An antibody Fv against a Kribbella flavida phosphopantetheine-binding protein

The binder covers a mostly helical surface of the phosphopantetheine-binding protein from Kribbella flavida, where leucine, isoleucine and methionine side chains lie beside small polar residues and a loop aspartate. All structures and outcomes here are computed predictions, and no experiment backs them.

Target: MEHLQQTWPDAFEETVRSLLPAYPAQQPLPPDASFRSVGLDSLGIMTLVMRLQQRFAVRFPPAVVAIANFETPAAAWRTVSAALDDNS

Starting design: VH: EVQLVQSGPEVKKPGASIKVSCRASGYTFTSHAITWVRQAPGQGLEWMGWIIPRYGTTNSAQKFQGRVTMTTDTSTSTAYMEVRSLRSDDTAVYYCARMSDIFATSSDDDYWGQGTLVTVSS VL: DIVMTQSPLSLPVTLGQPASISCRSSRGILNSYGNNLLNWFQQRPGQSPRRLIHNASNRDSGVPDRFSGSGSRTDFTLKISRVEAEDVGVYYCMQNLALPYTFGQGTKVEIK

Computed backbone of the complex, before any changes:
């Protein structure tokens, strides 16, 4: 099984997978697939936001907290990355 | 019909703990967060925190962190809120409520339990 | 914390006349979807609270159309176009933009 490149650190991957326990561990997270397509409802996305803030020690401004910014693994990682850059 | 039914009133001494229950019916329990709000006699409403039953995620106001535990039992559709190390200024009516989540694009109505009076006196 | 400030705190009204309650937030409460996350609750004597208005201006189901909400950013108003006896109680604004969510102090509406 080919492990495709990751555009995010292991810490991000672990956090996302903690909310997707039925997602196969050997299967890569598709960067652009909607979290809702794999069963993560809006409360699950809110939980992801809170866990990412805790894991990366960042605080997202309310204007940033929107489903579109956390809808896919790629979108969520861009949002975390932007918050980390601001926290430099 | 959505209903939230809370446990009955309690009288406690300082230092004790109280666990208030909130049994939900008439909707899918895991589809909404449960919010806890209290109201001291003659005072306004104070937000305590919320729990997301599906994921076990909680948030509470800073003043309650360390003393308040929120849990759920999804098999009985029941939320619980425990306050430890009770003080006299914890005397209040404690409400559970189902409210729209913060991402909700729907205009779901809120539903409140009847309230649970907790009296803390020596 | 976002502080919510209501005025007046006590509002004696005459039946059949309009009433207006102001609520100001210590900062803007607009979310990324363009909604002001301001709620209005009514608590009749001896009863649990009930939400009347969400997103600043949207009435909840079963709320009479004499209740309306308006405002944006930091300044919000609840209006009752013609006060009825059943409208006696305490009214609270609440923001749910930022944790911890916070209520205003309440406005007691009573018939004079």
């Amino acid at each position: 099984m080919e492990h495709l490149q990751q555009t995010w650190p292991d810490a991000f991957e672990e956090t996302v997978r903690s909310l997707l326990p039925a997602y196969p561990a050997q299967q890569p997270l598709p960067p652009d697939a909607s979290f809702r397509s794999v069963g993560l409802d809006s409360l699950g996305i809110m939980t992801l936001v809170m866990r990412l803030q805790q894991r990366f020690a960042v605080r997202f401004p309310p204007a940033v907290v929107a489903i579109a910014n956390f809808e896919t693994p790629a979108a969520a990682w861009r949002t975390v990355s932007a918050a980390l850059d601001d926290n430099s | 019909e959505v209903q939230l039914v809370q446990s009955g009133p309690e009288v406690k001494k300082p230092g004790a703990s109280i666990k208030v229950s909130c049994r939900a019916s008439g909707y899918t329990f895991t589809s909404h967060a449960i919010t806890w709000v209290r109201q001291a006699p003659g005072q306004g409403l104070e937000w305590m925190g919320w729990i997301i039953p599906r994921y076990g995620t909680t948030n509470s106001a800073q003043k309650f962190q360390g003393r308040v535990t929120m849990t759920t039992d999804t098999s009985t559709s029941t939320a619980y809120m425990e306050v430890r190390s009770l003080r006299s200024d914890d005397t209040a009516v404690y409400y559970c409520a189902r409210m729209s989540d913060i991402f909700a694009t729907s205009s779901d109505d809120d539903y409140w339990g009847q309230g649970t009076l907790v009296t803390v006196s020596s | 914390d976002i502080v919510m400030t209501q005025s007046p705190l006590s509002l004696p009204v005459t039946l059949g006349q309009p009433a207006s309650i102001s609520c100001r937030s210590s900062r803007g409460i607009l979310n990324s979807y363009g909604n002001n996350l301001l709620n209005w609750f009514q608590q009749r004597p001896g009863q649990s609270p009930r939400r009347l208005i969400h997103n600043a201006s949207n009435r909840d189901s079963g709320v009479p159309d004499r209740f309306s909400g308006s405002g944006s950013r930091t300044d919000f108003t609840l209006k009752i176009s013609r006060v009825e006896a059943e409208d006696v109680g305490v009214y609270y604004c609440m923001q749910n933009l930022a944790l911890p969510y916070t209520f205003g102090q309440g406005t007691k509406v009573e018939i004079k």

Binder residues are labelled heavy or light, and numbering is sequential along each chain.

Trial 1. Problem: Do heavy Ala33Glu and light Tyr33Asp leave predicted binding better or worse than at the start? Solution: Neither; it looks about equal, so the starting design stays. In CDR-L1, tyrosine hydrogen-bonds to the backbone of target Ile67, while aspartate bonds to that of Ala68 too and rests against Ala66 and Ile67. Heavy position 33 only grazes target Leu43 either way. The paired mutations could mask each other.

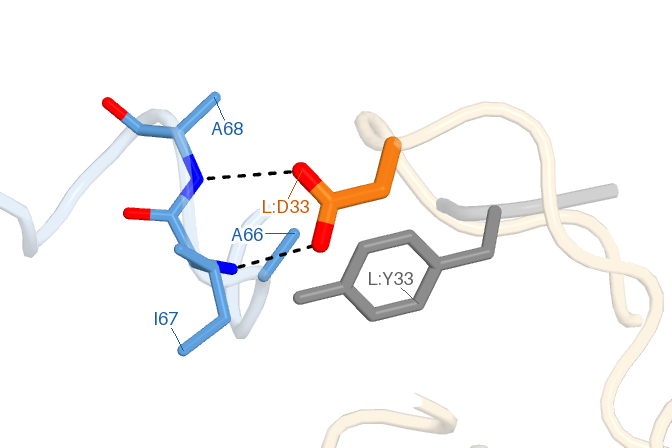
Light Tyr33Asp, with the old side chain gray, the new one orange and target Ala66, Ile67 and Ala68 blue. Throughout, dashed lines are the polar contacts of just the one model drawn; the text follows the consensus of the predictions, so the two can differ.

Trial 2. Problem: True or false: heavy Ile52Asn with heavy Tyr55Trp is predicted to outperform the best design so far. Solution: False, it does far worse. In CDR-H2, the isoleucine meets target Leu43, while the tyrosine lies across Leu19, Leu43, Gly44 and Thr47 and hydrogen-bonds to Asp41. The variant cannot be placed reliably, and neither mutation can be blamed alone.

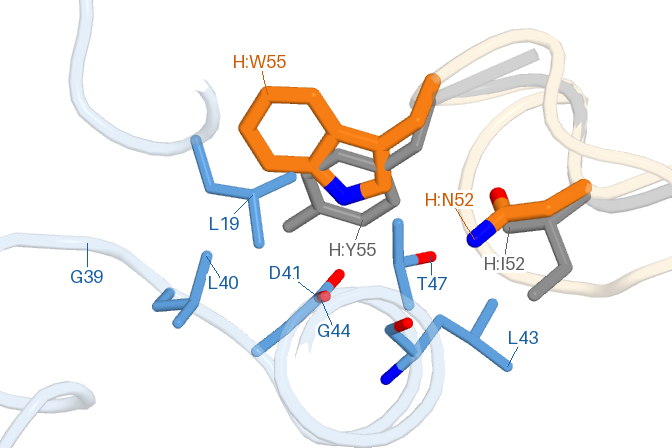
Heavy Ile52Asn and Tyr55Trp, overlaid on the earlier pose near target Asp41, Leu43 and Thr47.

Trial 3. Problem: With heavy Ser31Ile and light Ser32Gly, is binding expected to be tighter? Solution: No, less tight. Both positions remain peripheral, the heavy one near target Leu43 and the light one near Ala63 and Ala66. The contacts do not explain the decline.

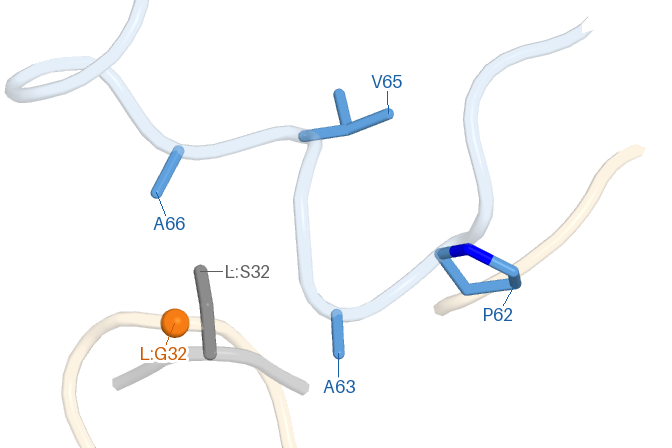
Light Ser32Gly beside target Ala63 and Ala66.

Trial 4. Problem: What is the predicted effect of heavy Arg54Trp on binding? Solution: Strongly negative. This CDR-H2 arginine forms a salt bridge with target Asp41. Tryptophan is bulky and uncharged, and no dependable complex emerges, suggesting that the charge pair helps anchor the loop.

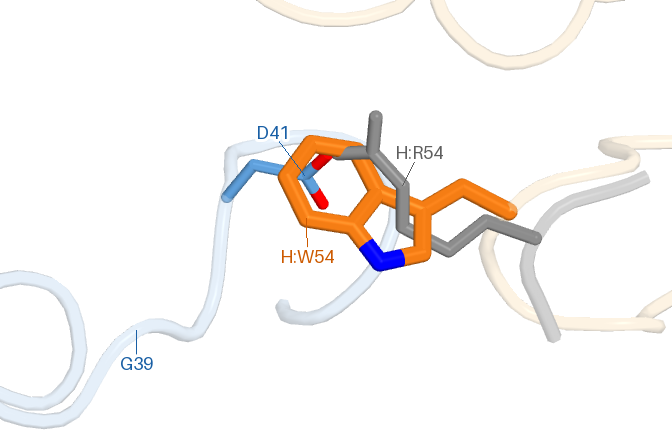
Heavy Arg54Trp, overlaid on the earlier pose near target Gly39 and Asp41.

Trial 5. Problem: Would heavy Tyr55Asn tighten or loosen the modelled grip? Solution: Loosen it greatly, leaving the binder's placement uncertain. Asparagine can make hydrogen bonds, but it is probably too small to reach target Asp41 while covering Leu19, Leu43 and Thr47 as tyrosine does.

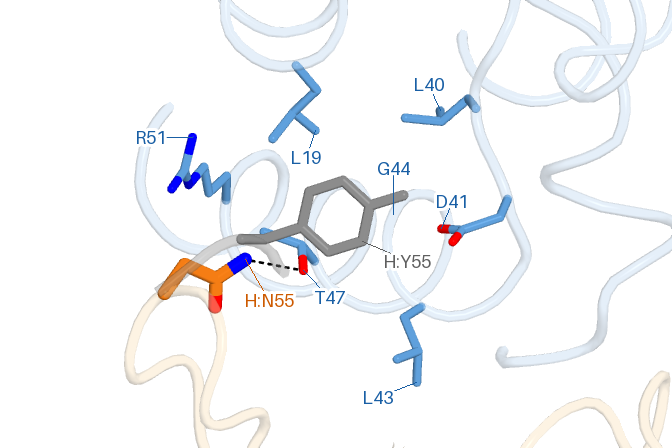
Heavy Tyr55Asn among target Leu19, Asp41, Leu43 and Thr47.

Trial 6. Problem: Should we expect light Tyr33Asp with light Leu97Tyr to bind worse than the best design so far? Solution: No, far better, and both mutations are carried forward. Aspartate again bonds to the backbone of target Ile67 and Ala68, as suits a carboxylate facing amide groups. In CDR-L3, tyrosine keeps leucine's contact with target Pro62 and adds packing and a backbone hydrogen bond at Ala63. Light Ser32 also gains bonds to target Ala63. The credit belongs to the pair.

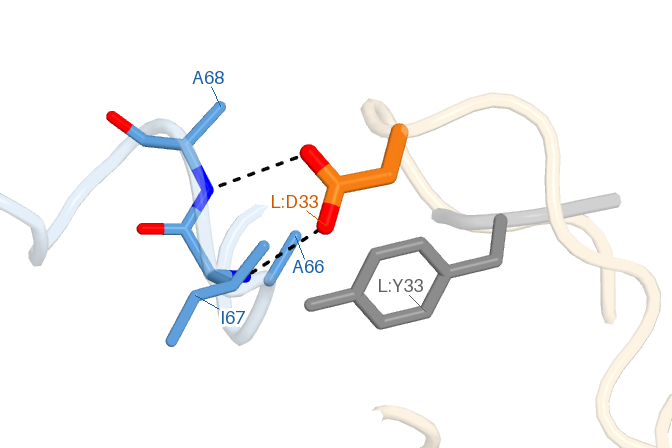
Light Tyr33Asp beside target Ala66, Ile67 and Ala68.

Trial 7. Problem: Does heavy Ile52Thr leave predicted binding better or worse? Solution: Better, and it joins the best design so far. Both side chains rest against target Leu43, so the contacts do not explain the gain. Threonine keeps the branched shape and may fit more easily because it is smaller and more polar.

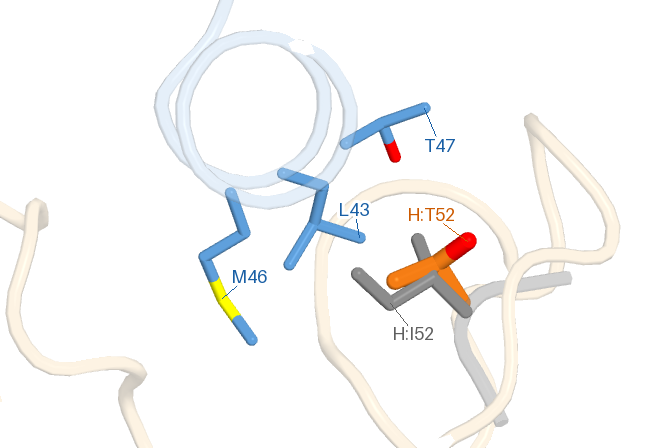
Heavy Ile52Thr beside target Leu43, Met46 and Thr47.

Trial 8. Problem: True or false: heavy Ala33Glu would improve predicted binding. Solution: False, it does far worse, with no trustworthy placement. The CDR-H1 alanine only brushes target Leu43, and a long, charged replacement may suit that nonpolar neighbour poorly. Yet trial 1 tolerates it, so its cost apparently depends on the accompanying mutations.

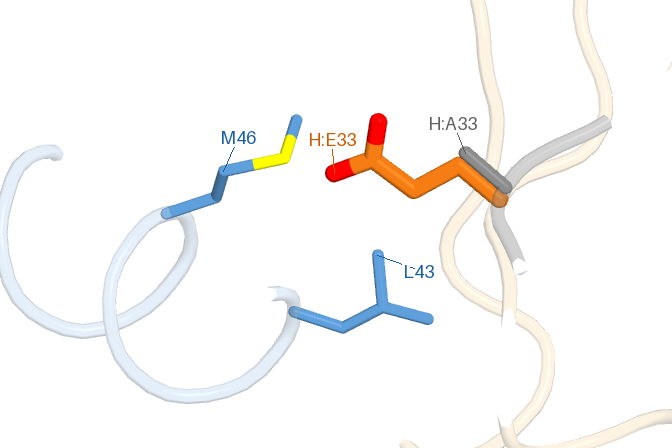
Heavy Ala33Glu, overlaid on the earlier pose near target Leu43 and Met46.

Trial 9. Problem: Is the heavy Asp101Leu variant predicted to bind more tightly? Solution: No, less tightly. This CDR-H3 aspartate hydrogen-bonds to target Ser42 and touches Leu43 and Met46, whereas leucine finds no lasting contact. Heavy Ile102 picks up target Met46, but heavy Phe103 loses target Ser42, Val49 and Phe70. The polar bond probably helps position the loop.

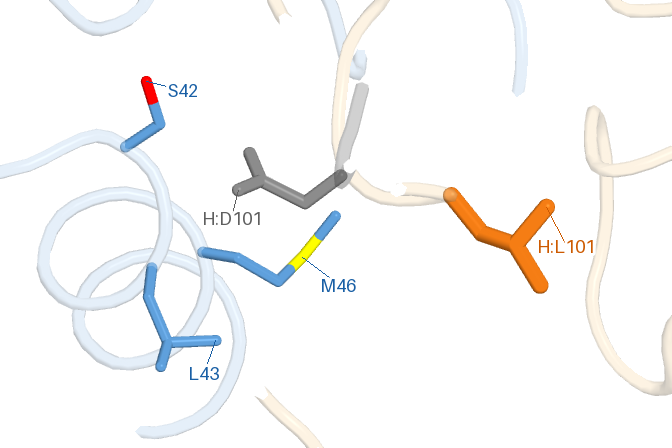
Heavy Asp101Leu beside target Ser42, Leu43 and Met46.

Trial 10. Problem: What is the computed effect of heavy Asp101Leu with light Tyr97Leu? Solution: Negative. The CDR-H3 losses recur, and light Leu97 keeps target Pro62 but gives up Ala63. Since the heavy mutation is harmful alone, the light mutation's share is unclear.

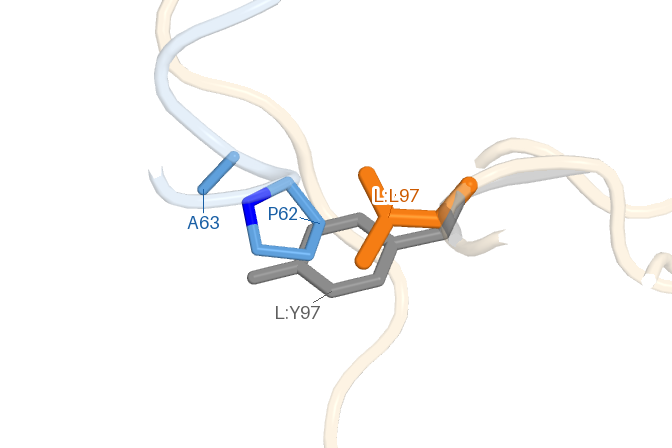
Light Tyr97Leu beside target Pro62 and Ala63.

Trial 11. Problem: Would light Asp33Ser tighten or loosen the predicted grip? Solution: Loosen it. Serine only skims target Ala66, Ile67 and Ala68, losing both backbone hydrogen bonds. Heavy Trp50 also loses target Met50, and heavy Phe103 loses target Phe70. A short hydroxyl apparently cannot replace the carboxylate's two oxygens.

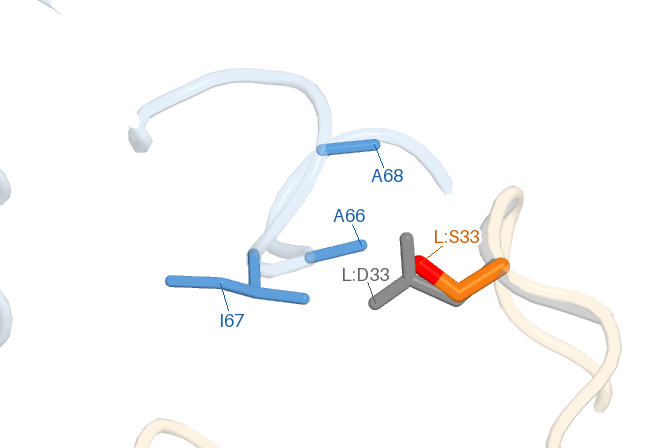
Light Asp33Ser beside target Ala66, Ile67 and Ala68.

Trial 12. Problem: Should we expect heavy Tyr55Gly with heavy Thr57Gly to bind worse? Solution: Yes, far worse, and no reliable complex results. Besides the tyrosine ring, the variant sheds a threonine that hydrogen-bonds to target Thr47 and leans on Met50. Two glycines may also make CDR-H2 too flexible.

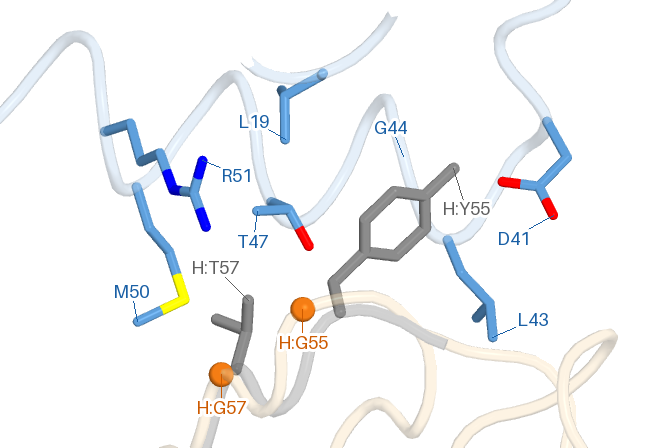
Heavy Tyr55Gly and Thr57Gly, overlaid on the earlier pose near target Asp41, Thr47 and Met50.

Trial 13. Problem: Do heavy Asp101Phe and light Asp33Tyr leave modelled binding better or worse? Solution: Far worse. Rings replace the carboxylates that bond to target Ser42 and the backbone of Ile67 and Ala68. Disturbing both anchors is a plausible cause, though the structure is too uncertain to show new contacts.

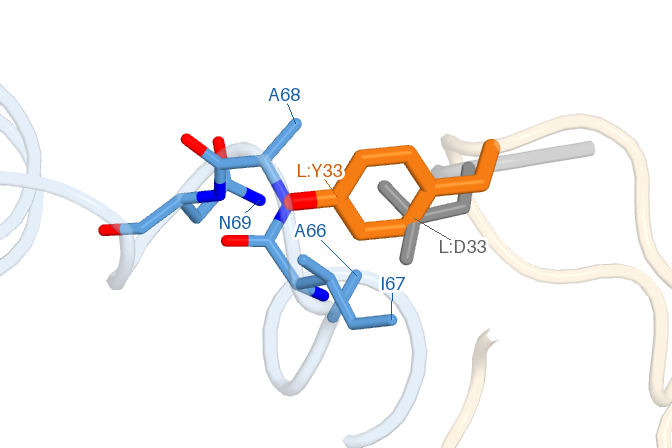
Light Asp33Tyr, overlaid on the earlier pose near target Ile67 and Ala68.

Trial 14. Problem: True or false: heavy Tyr55Thr with heavy Ile102Thr is predicted to outperform the best design so far. Solution: False, it falls far short and has no convincing placement. The isoleucine only grazes target Val65 and Ile67, so losing tyrosine's broad contact is the likelier cause, consistent with trial 5.

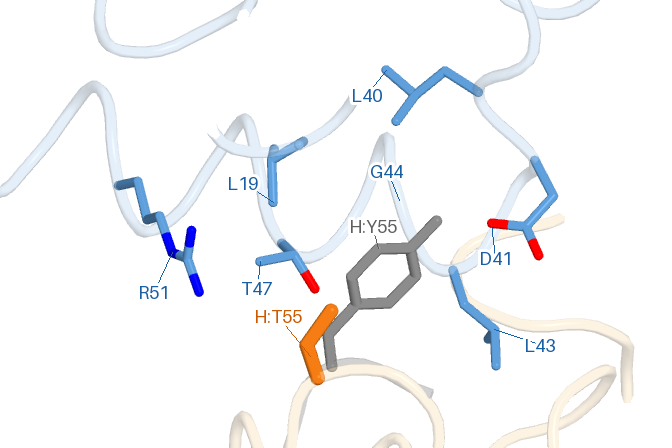
Heavy Tyr55Thr, overlaid on the earlier pose near target Leu19, Asp41 and Leu43.

Trial 15. Problem: Is the heavy Ala33Ser variant expected to bind more tightly? Solution: No, about as tightly, so alanine stays. Both residues make only glancing contact with target Leu43, suggesting room for a small hydroxyl but little for it to do.

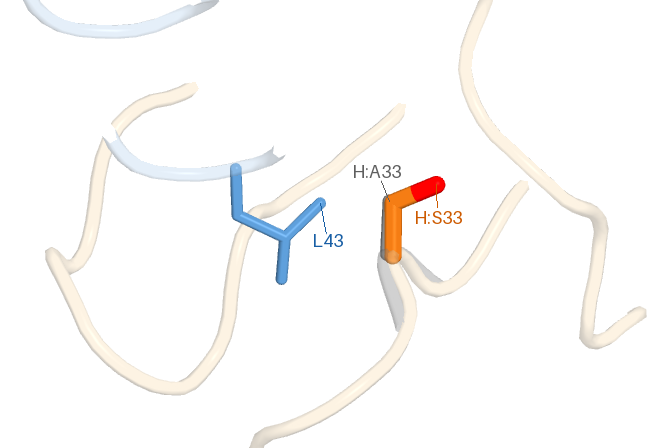
Heavy Ala33Ser beside target Leu43.

Trial 16. Problem: What is the predicted effect of heavy Ala33Val with heavy Pro53Val? Solution: Strongly negative. Heavy Val33 now presses on target Leu43, while heavy position 53 remains marginal. CDR-H2 gains hydrogen bonds from heavy Thr52 to target Thr47 and from the heavy Tyr55 backbone to target Arg51. However, heavy Thr57 loses its bond to target Thr47, and CDR-L1 loses contacts with target Ala63 and Asn69. Added bulk or lost proline rigidity may shift the fit.

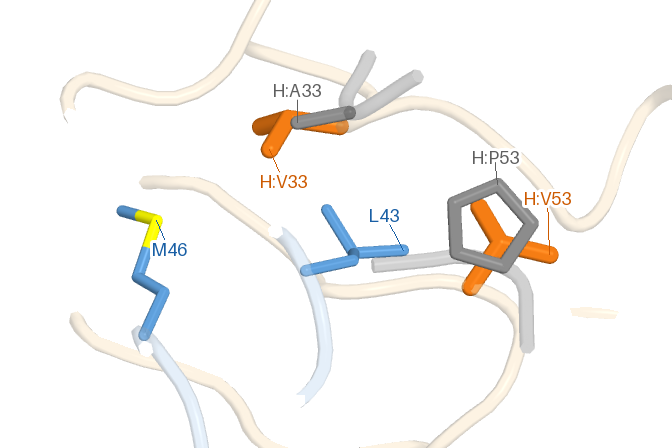
Heavy Ala33Val and Pro53Val beside target Leu43 and Met46.

Trial 17. Problem: Would heavy Arg54His with light Asn31Ile tighten or loosen the modelled grip? Solution: Loosen it greatly, leaving no credible arrangement. Histidine, shorter and mostly neutral, is unlikely to preserve the salt bridge to target Asp41, echoing trial 4. Replacing the asparagine that lies against target Ala63 and Ala66 may contribute.

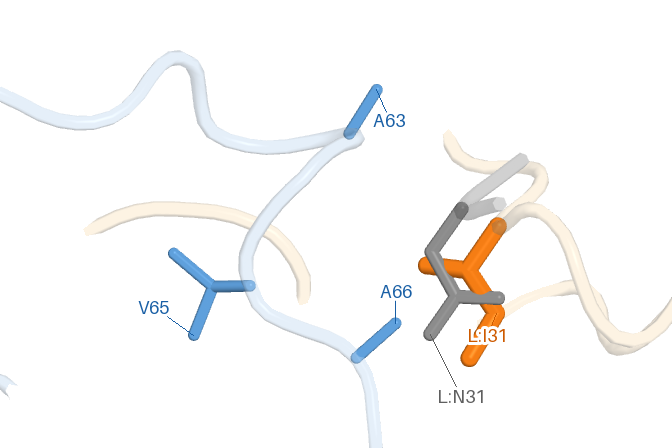
Light Asn31Ile, overlaid on the earlier pose near target Ala63 and Ala66.

The best design overall carries heavy Ile52Thr, light Tyr33Asp and light Leu97Tyr, and is predicted to bind far better than the start.

Final design: VH: EVQLVQSGPEVKKPGASIKVSCRASGYTFTSHAITWVRQAPGQGLEWMGWITPRYGTTNSAQKFQGRVTMTTDTSTSTAYMEVRSLRSDDTAVYYCARMSDIFATSSDDDYWGQGTLVTVSS VL: DIVMTQSPLSLPVTLGQPASISCRSSRGILNSDGNNLLNWFQQRPGQSPRRLIHNASNRDSGVPDRFSGSGSRTDFTLKISRVEAEDVGVYYCMQNYALPYTFGQGTKVEIK

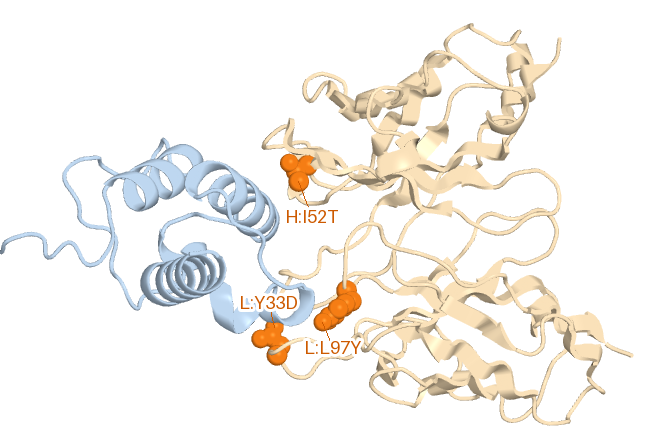
The final complex, with the target pale blue, the binder pale orange and side chains that differ from the start as orange spheres.

What does this target want from a binder? Around target Asp41 and Leu43, the predictions favor a positive arginine at heavy 54, tyrosine's ring and hydroxyl at heavy 55, and a compact threonine at heavy 52, with heavy Thr57 bonding to target Thr47 nearby. Heavy Trp50 and Phe103, never mutated here, cover the hydrophobic patch around target Met46.

They also favor aspartate at heavy 101, facing target Ser42, and at light 33, facing the backbone of target Ile67 and Ala68, the latter partnered by light Tyr97 over target Pro62 and Ala63. Heavy 33 appears safest when small. The predictions argue against removing the charge at heavy 54, shrinking heavy 55, or trading the aspartate anchors for hydrophobic side chains, even on so nonpolar a surface.